# A helical minibinder against a Thiothrix DUF4388 protein

The starting design was a helical minibinder of 83 residues, rich in glutamate and aspartate. It had no reliable placement on its target, a DUF4388 domain-containing protein from Thiothrix, so none of its residues could be assigned a partner. All structures here were computed, and every change in binding reflects a model's assessment of a predicted interface rather than a measurement.

Target sequence: MPNRDYHPYLVLWNGLMDAVVQKLSGTFLIATHDNASCRFALEKGRLTHCTFSRLHGEDALLAFTTIQAGRYSFNQQTYPFRSVAMVAHERAVELLGLPAEPEVKPSAPAGPKPVSGSLFTKEEMEALFGKFYFE

Starting binder sequence: SSSASAAELLEIMRRDLEILQSSDSEISEMLAAMLKDMLDDFEDLSSKSATEAKEEAEEELIKEMEQFSDELLDYKKKLKAQQ

Predicted starting complex, target first:
Amino acid sequence: MPNRDYHPYLVLWNGLMDAVVQKLSGTFLIATHDNASCRFALEKGRLTHCTFSRLHGEDALLAFTTIQAGRYSFNQQTYPFRSVAMVAHERAVELLGLPAEPEVKPSAPAGPKPVSGSLFTKEEMEALFGKFYFE
Amino acid sequence: SSSASAAELLEIMRRDLEILQSSDSEISEMLAAMLKDMLDDFEDLSSKSATEAKEEAEEELIKEMEQFSDELLDYKKKLKAQQ
Repeated sequence: MPNRDYHPYLVLWNGLMDAVVQKLSGTFLIATHDNASCRFALEKGRLTHCTFSRLHGEDALLAFTTIQAGRYSFNQQTYPFRSVAMVAHERAVELLGLPAEPEVKPSAPAGPKPVSGSLFTKEEMEALFGKFYFE
Repeated sequence: SSSASAAELLEIMRRDLEILQSSDSEISEMLAAMLKDMLDDFEDLSSKSATEAKEEAEEELIKEMEQFSDELLDYKKKLKAQQ
């Protein structure tokens, strides 16, 4: 149980995707409940770098998906990253389980809600829980 | 050599870590976690056998740490003014 108002992974993930959708430029900062740091560099909504603790790049992206709880903030100030922390935006979105465009939809029985895709509102995230999408 | 300069930088950053950890601010917590991870990353890297790749990684990390320390300067002044 975190001692602070830490958020579960899905809240952190949604916060990051909000910054992407809003096309923000700056740094998405995360402090995990166990005192590690994770940060993403964004340029006009595009992910350019990721560092998690001492991991960089795709290793850091994968580690981000393992966060149990944390706090986050977005800061317009740019912080430096090592060159090994560079990620391709499209690859980062793929690894985080987010499509750059709507997924191939199955022949749903007329329920638009079951169509997995680009729905990342806070309300719909809670209703659908990203686990269904991630799996 | 760059190791003497790195020793001074590490001392500054460890002091900055103490300042950030003494604050109850949410952003101070996040910056402290970042600073601690940079210091740990450097310690891990420095403990490895000398190679050309290690030396290049150390130089890049020192540059990152210097830039981070410089960008913290205004925030540290802000913290002192509030306290």

Each mutant was built on the running best and compared with it. Replacements always refer to the binder.

## Along helices 2 and 3

The first mutant carried E71F in helix 3, exchanging a glutamate with no known partner for an aromatic ring. Predicted binding was essentially unchanged. The binder still had no dependable pose, so the added hydrophobic surface was apparently not enough to locate it. The starting design remained the running best.

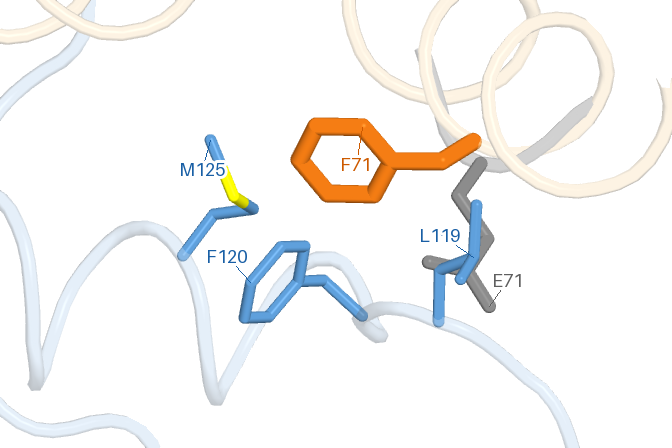
E71F with target L119, F120 and M125, the old binder laid onto the new pose; in the close-ups the old side chain is gray, the new one orange and the target's residues blue. Dashes in these pictures mark polar contacts in a single prediction; the text follows the consensus of the predictions, so the two can differ.

E26D shortened a helix 2 glutamate, also without assigned contacts, by one carbon. This left predicted binding about where it had been. The placement stayed uncertain, perhaps because the replacement kept the charge and altered little else.

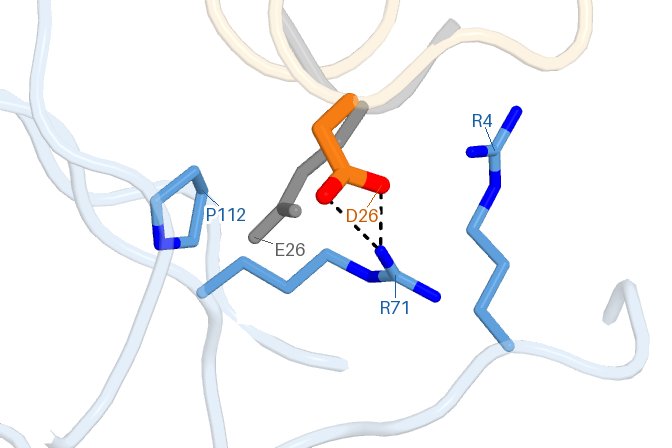
E26D with target R4, R71 and P112, the old binder laid onto the new pose.

D37L/D41Q removed two negative charges a turn apart on helix 2, neither with an established partner. The mutant was inferior by the computed score and was dropped. With no trustworthy pose, contacts could not explain the loss, and neither replacement could be singled out.

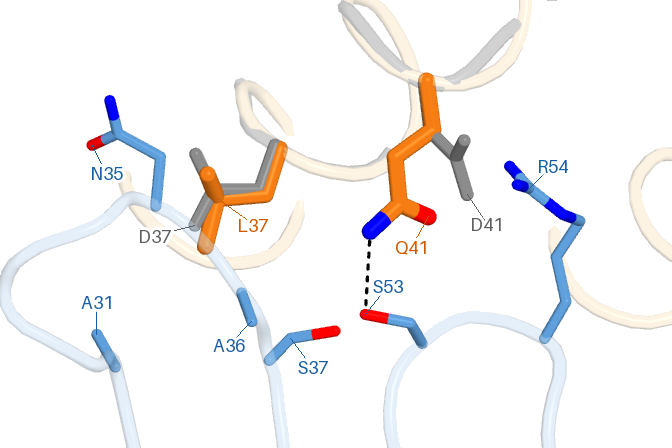
D37L/D41Q with target A31, N35, A36, S37, S53 and R54, the old binder laid onto the new pose.

In helix 3, Q67L turned a polar residue of unknown contacts into a nonpolar one of similar size. Predicted binding hardly moved. The leucine found no reliable place on the target.

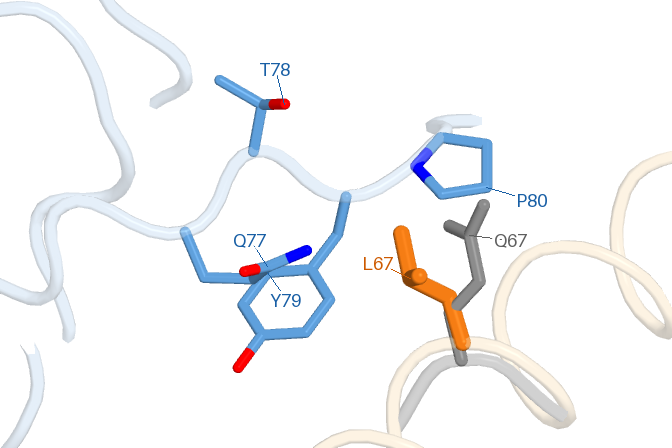
Q67L with target Q77, T78, Y79 and P80, the old binder laid onto the new pose.

E29F/Q67V put a hydrophobic side chain on each of helices 2 and 3, at positions whose partners were undefined. Predicted binding was about the same, and the pose remained unresolved. Simply adding nonpolar surface at these sites did not seem to help.

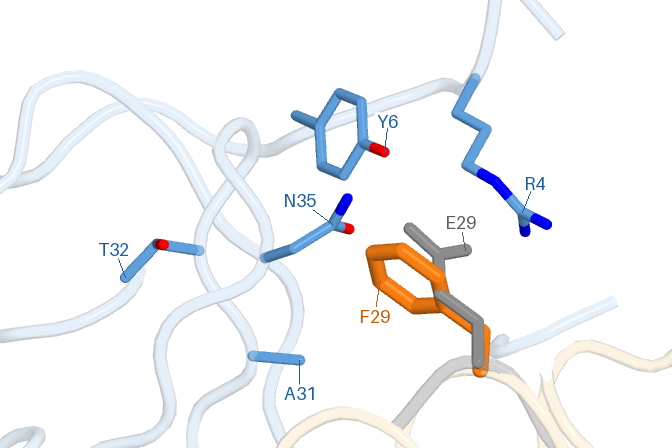
E29F with target R4, Y6, A31, T32 and N35, the old binder laid onto the new pose.

E60D shortened another unassigned glutamate, in helix 3. There was no appreciable change in predicted binding. This time contacts could be read: D60 lay against target R82, formed a salt bridge with it and hydrogen-bonded to the backbone of target S83. An acid suits an arginine neighbour, but the pairing brought no overall advantage and was not kept.

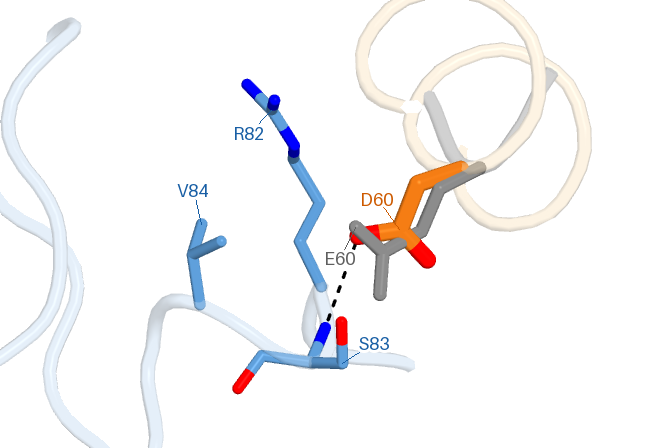
E60D with target R82, S83 and V84, the old binder laid onto the new pose.

A33R/E64Q added a positive charge to helix 2 and removed a negative one from helix 3; neither original residue had a defined contact. Predicted binding stayed level. Making the binder less acidic in this way did not settle its position.

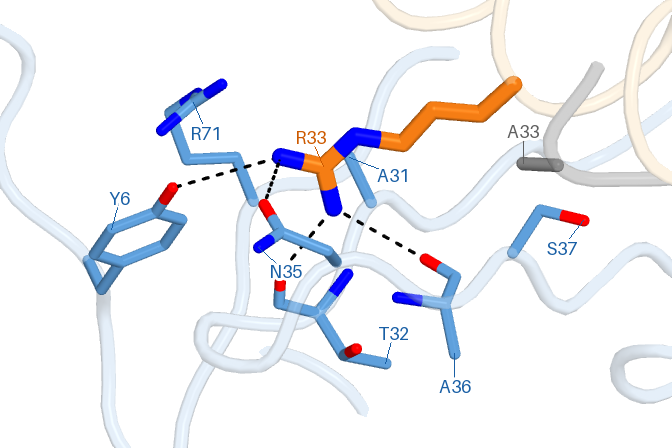
A33R with target Y6, A31, T32, N35, A36, S37 and R71.

E29I/D41W replaced two helix 2 acids, both without known partners, with bulky hydrophobic residues. Predicted binding was reduced, and the placement remained too uncertain to show why. Both mutants that removed binder D41 had now fared poorly, although each also carried a second replacement.

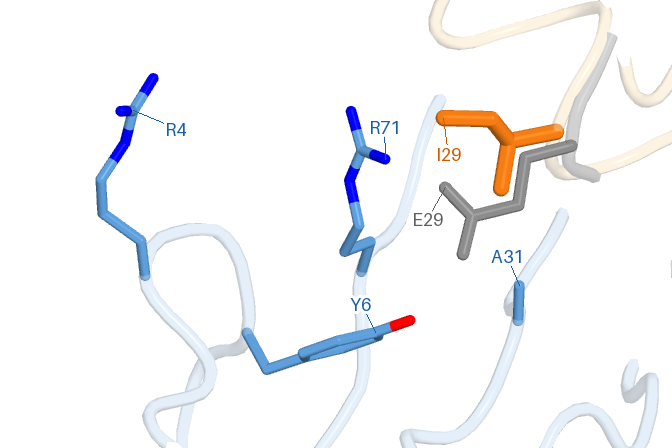
E29I with target R4, Y6, A31 and R71.

E26G removed the side chain altogether from a position that still had no assigned contact. Predicted binding was effectively unchanged, and no firm pose emerged. Glycine usually destabilizes a helix, but no cost was evident in this poorly placed design.

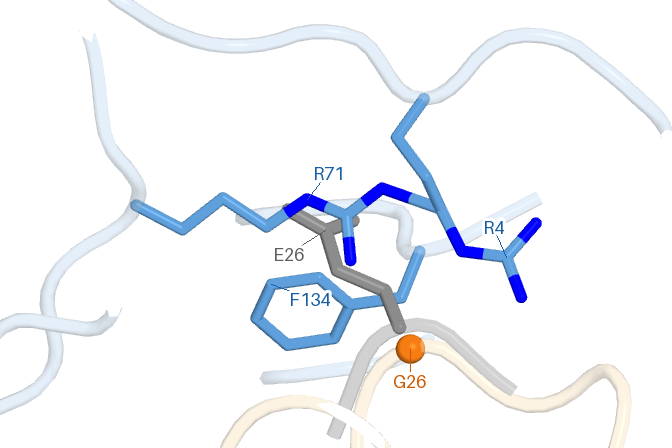
E26G with target R4, R71 and F134, the old binder laid onto the new pose.

E60Q kept the length of the unassigned helix 3 glutamate while neutralizing it. By the computed score, this mutant was inferior. It had no credible pose, so the contacts offered no explanation. The contrast with E60D hinted that charge mattered here, at least in the starting design.

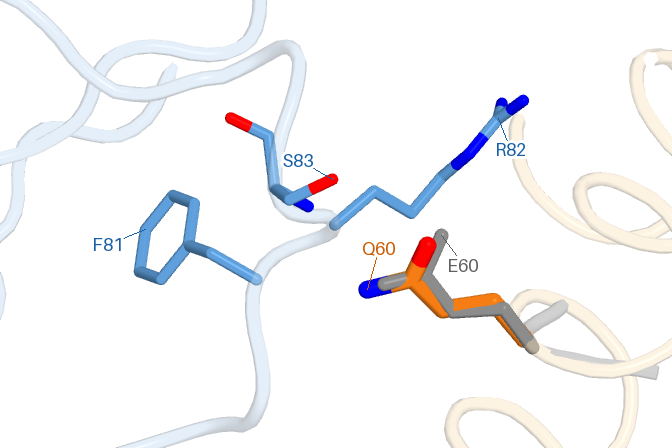
E60Q with target F81, R82 and S83, the old binder laid onto the new pose.

M30I exchanged a flexible helix 2 methionine, with no established partner, for a branched isoleucine. Predicted binding improved, and the binder took up a defined position, with I30 resting on target L29, A31 and Y72. These strand residues offer a largely nonpolar patch, which a compact, less flexible side chain may have fitted better. The M30I mutant became the running best.

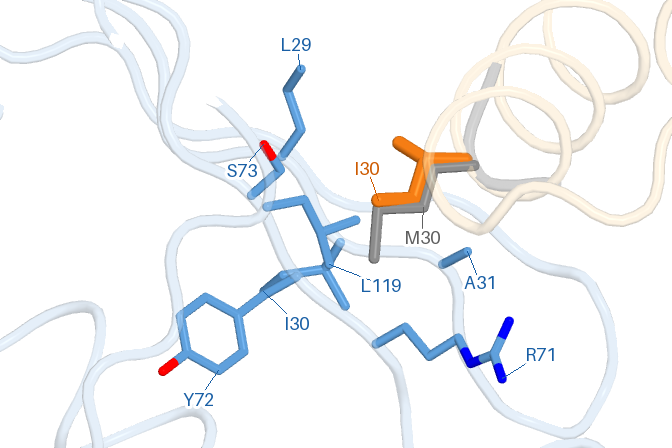
M30I with target L29, I30, A31, R71, Y72, S73 and L119, the old binder laid onto the new pose.

## Helix 3 and the target loop around Y79

E71I replaced a glutamate that only grazed target T78 and Y79 in the running best. Predicted binding was greatly improved. I71 packed against target Q77 and Y79, and two salt bridges appeared elsewhere, from binder D24 to target R4 and from binder D44 to target R54.

A nonpolar side chain probably suited the tyrosine ring better than a carboxylate did, and may have helped seat the whole binder. E71F had made no difference, but it was tried before M30I, so either side-chain shape or the background could account for the contrast. The running best now carried M30I/E71I.

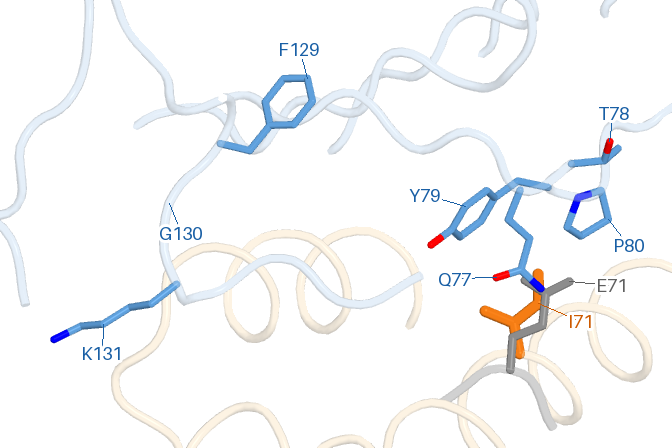
E71I with target Q77, T78, Y79, P80, F129, G130 and K131.

E60S cut back a glutamate that now lay against target R82 and S83, forming a salt bridge with the arginine and hydrogen bonds to the serine, including its backbone. Predicted binding was nearly unchanged. S60 only brushed target R82, while binder E64 came into contact with that arginine and may have partly compensated. Whatever had disfavored E60Q in the starting design, a charge here appeared dispensable in this background. The running best kept E60.

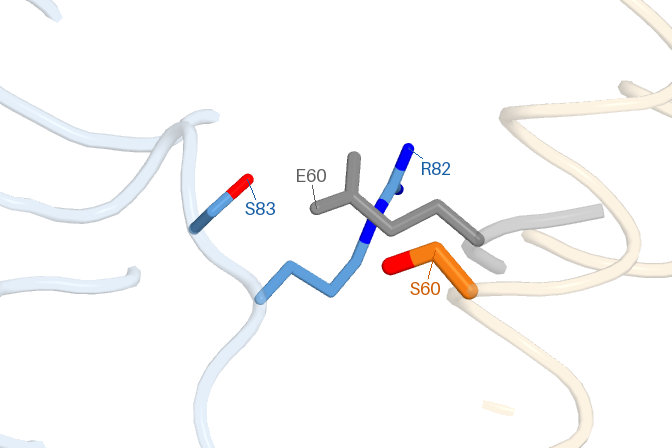
E60S with target R82 and S83.

F68Y added a hydroxyl to a helix 3 ring that rested on target Y79. Predicted binding fell. Y68 still touched that tyrosine, but the binder's pose shifted. The hydroxyl may have been hard to accommodate in the original packing, and F68 was retained.

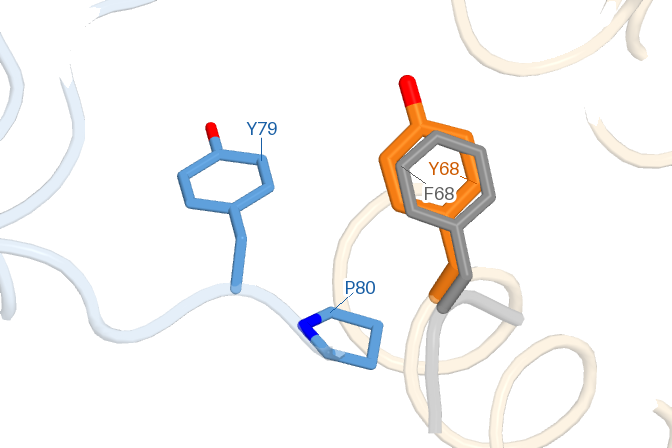
F68Y with target Y79 and P80.

E64F put an aromatic ring in place of a glutamate that formed a salt bridge with target R39 and leaned on target P80. The mutant was far inferior by the computed score. F64 contacted target P80, F81 and R82, and binder D41 gained a hydrogen bond to target H56. However, the bridge to target R39 was gone, as were the bridge from binder D24 to target R4 and the hydrogen bond from binder D37 to target S53.

Wider packing apparently could not repay the lost polar contacts. The earlier A33R/E64Q mutant had removed the same charge without a penalty, but in a design with no settled pose to disrupt. E64 stayed.

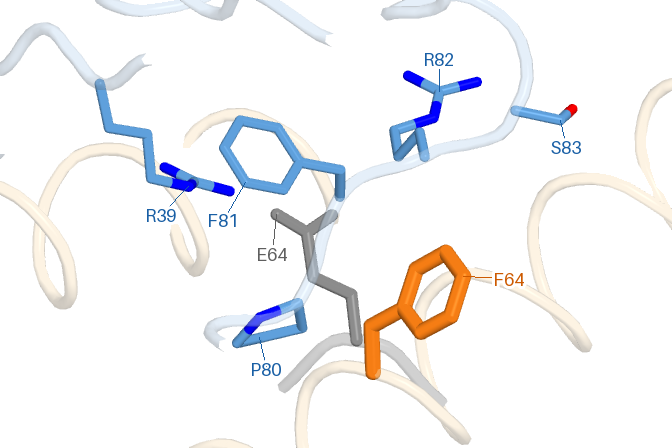
E64F with target R39, P80, F81, R82 and S83.

## The binder's loop and helix 2

S25F placed a large ring in the loop before helix 2, where the serine had no persistent contact with the target. Predicted binding was reduced. The pose shifted, and F25 lay against target E124, A127 and L128, near the C-terminus. Binder I19 reached target L128 and F132, and binder L20 also met target L128, while the salt bridge from binder D24 to target R4 disappeared. The new hydrophobic contacts seem to have come at the expense of a better arrangement, and the mutant was set aside.

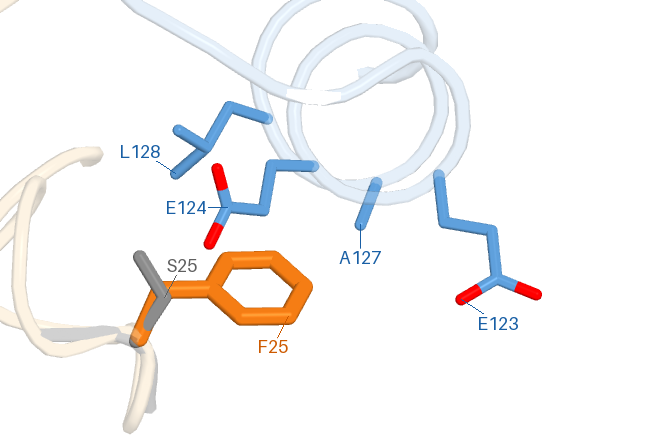
S25F with target E123, E124, A127 and L128, the old binder laid onto the new pose.

E26L/L31H changed two helix 2 residues in opposite directions, one toward nonpolar and one toward polar. Binder E26 had packed and formed a salt bridge with target R71, while binder L31 had rested on target Y79. The pair was superior by the computed score and was carried into the running best.

L26 stayed against target R71 without the bridge, and H31 added a hydrogen bond to target Y79 while still packing on it. Binder E29 gained contact with target A31 and binder E64 with target R82, whereas binder M34 lost touch with target L29. Leucine can lie along the aliphatic part of an arginine, and histidine can offer a tyrosine both a ring and a polar partner. Either might have helped, but neither was tested alone.

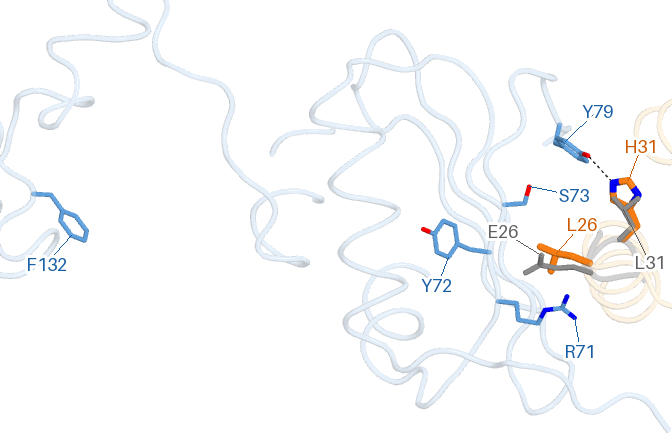
E26L/L31H with target R71, Y72, S73, Y79 and F132.

M34I introduced a branched side chain where a helix 2 methionine spanned target S37, R39 and Y79. Predicted binding was much the same. I34 kept the first two contacts but no longer reached the tyrosine, suggesting that this particular contact contributed little. The running best kept M34.

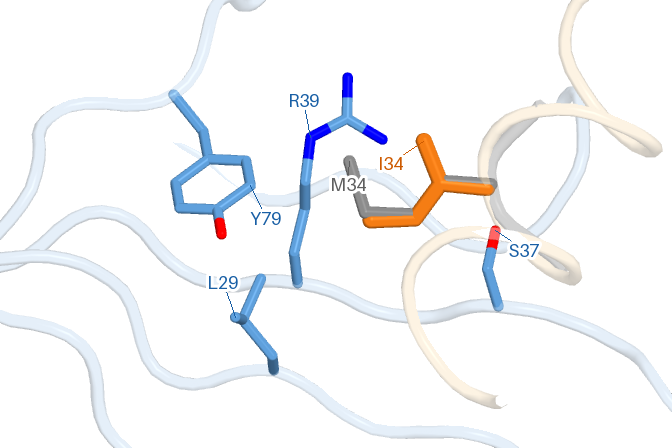
M34I with target L29, S37, R39 and Y79.

## The whole interface

The best design overall carried E26L/M30I/L31H/E71I. Its predicted binding was greatly improved over the start, and its interface was modelled with confidence.

Final binder sequence: SSSASAAELLEIMRRDLEILQSSDSLISEIHAAMLKDMLDDFEDLSSKSATEAKEEAEEELIKEMEQFSDILLDYKKKLKAQQ

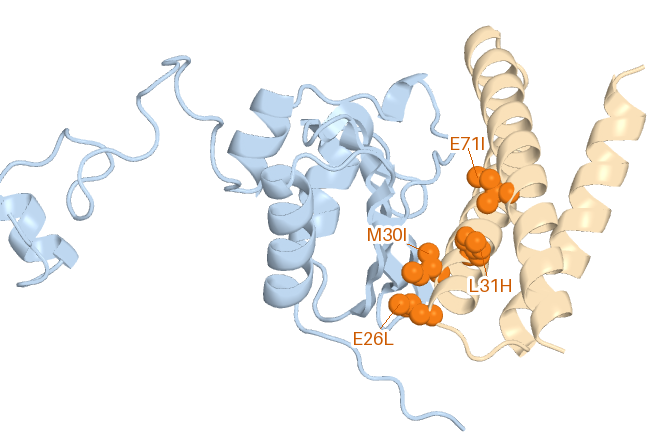
The whole final complex, with the target pale blue, the binder pale orange and the side chains that differ from the start shown as orange spheres.

The predictions favored two nonpolar anchors, each supported by a single replacement. One was a compact, branched residue at binder position 30, on target L29 and A31. The other, which brought the largest gain, was isoleucine at position 71, against target Q77 and Y79. That tyrosine was a hub, also touched by binder H31, M34 and F68. Phenylalanine was preferred to tyrosine at 68, while 34 accepted methionine or isoleucine. Leucine at 26 and histidine at 31 were favored as a pair.

Around these anchors, the modelled interface matched binder acids to target arginines. Binder E64 paired with target R39, binder E29 with target R4 and R71, binder D41 with target R82, and binder D44 with target R54. Binder D37 hydrogen-bonded to target S37 and S53. Among these acids, only E64 was probed alone, so the case for keeping the others rested mostly on their contacts. Not every charge pair was needed: position 60 tolerated serine once the binder was seated.

The predictions disfavored an aromatic ring in place of the acid at 64, an added hydroxyl at 68 and a bulky hydrophobic residue at loop position 25. They favored well-fitted nonpolar side chains on the target's strand patch and beside its Y79, with acids left facing most of the surrounding arginines.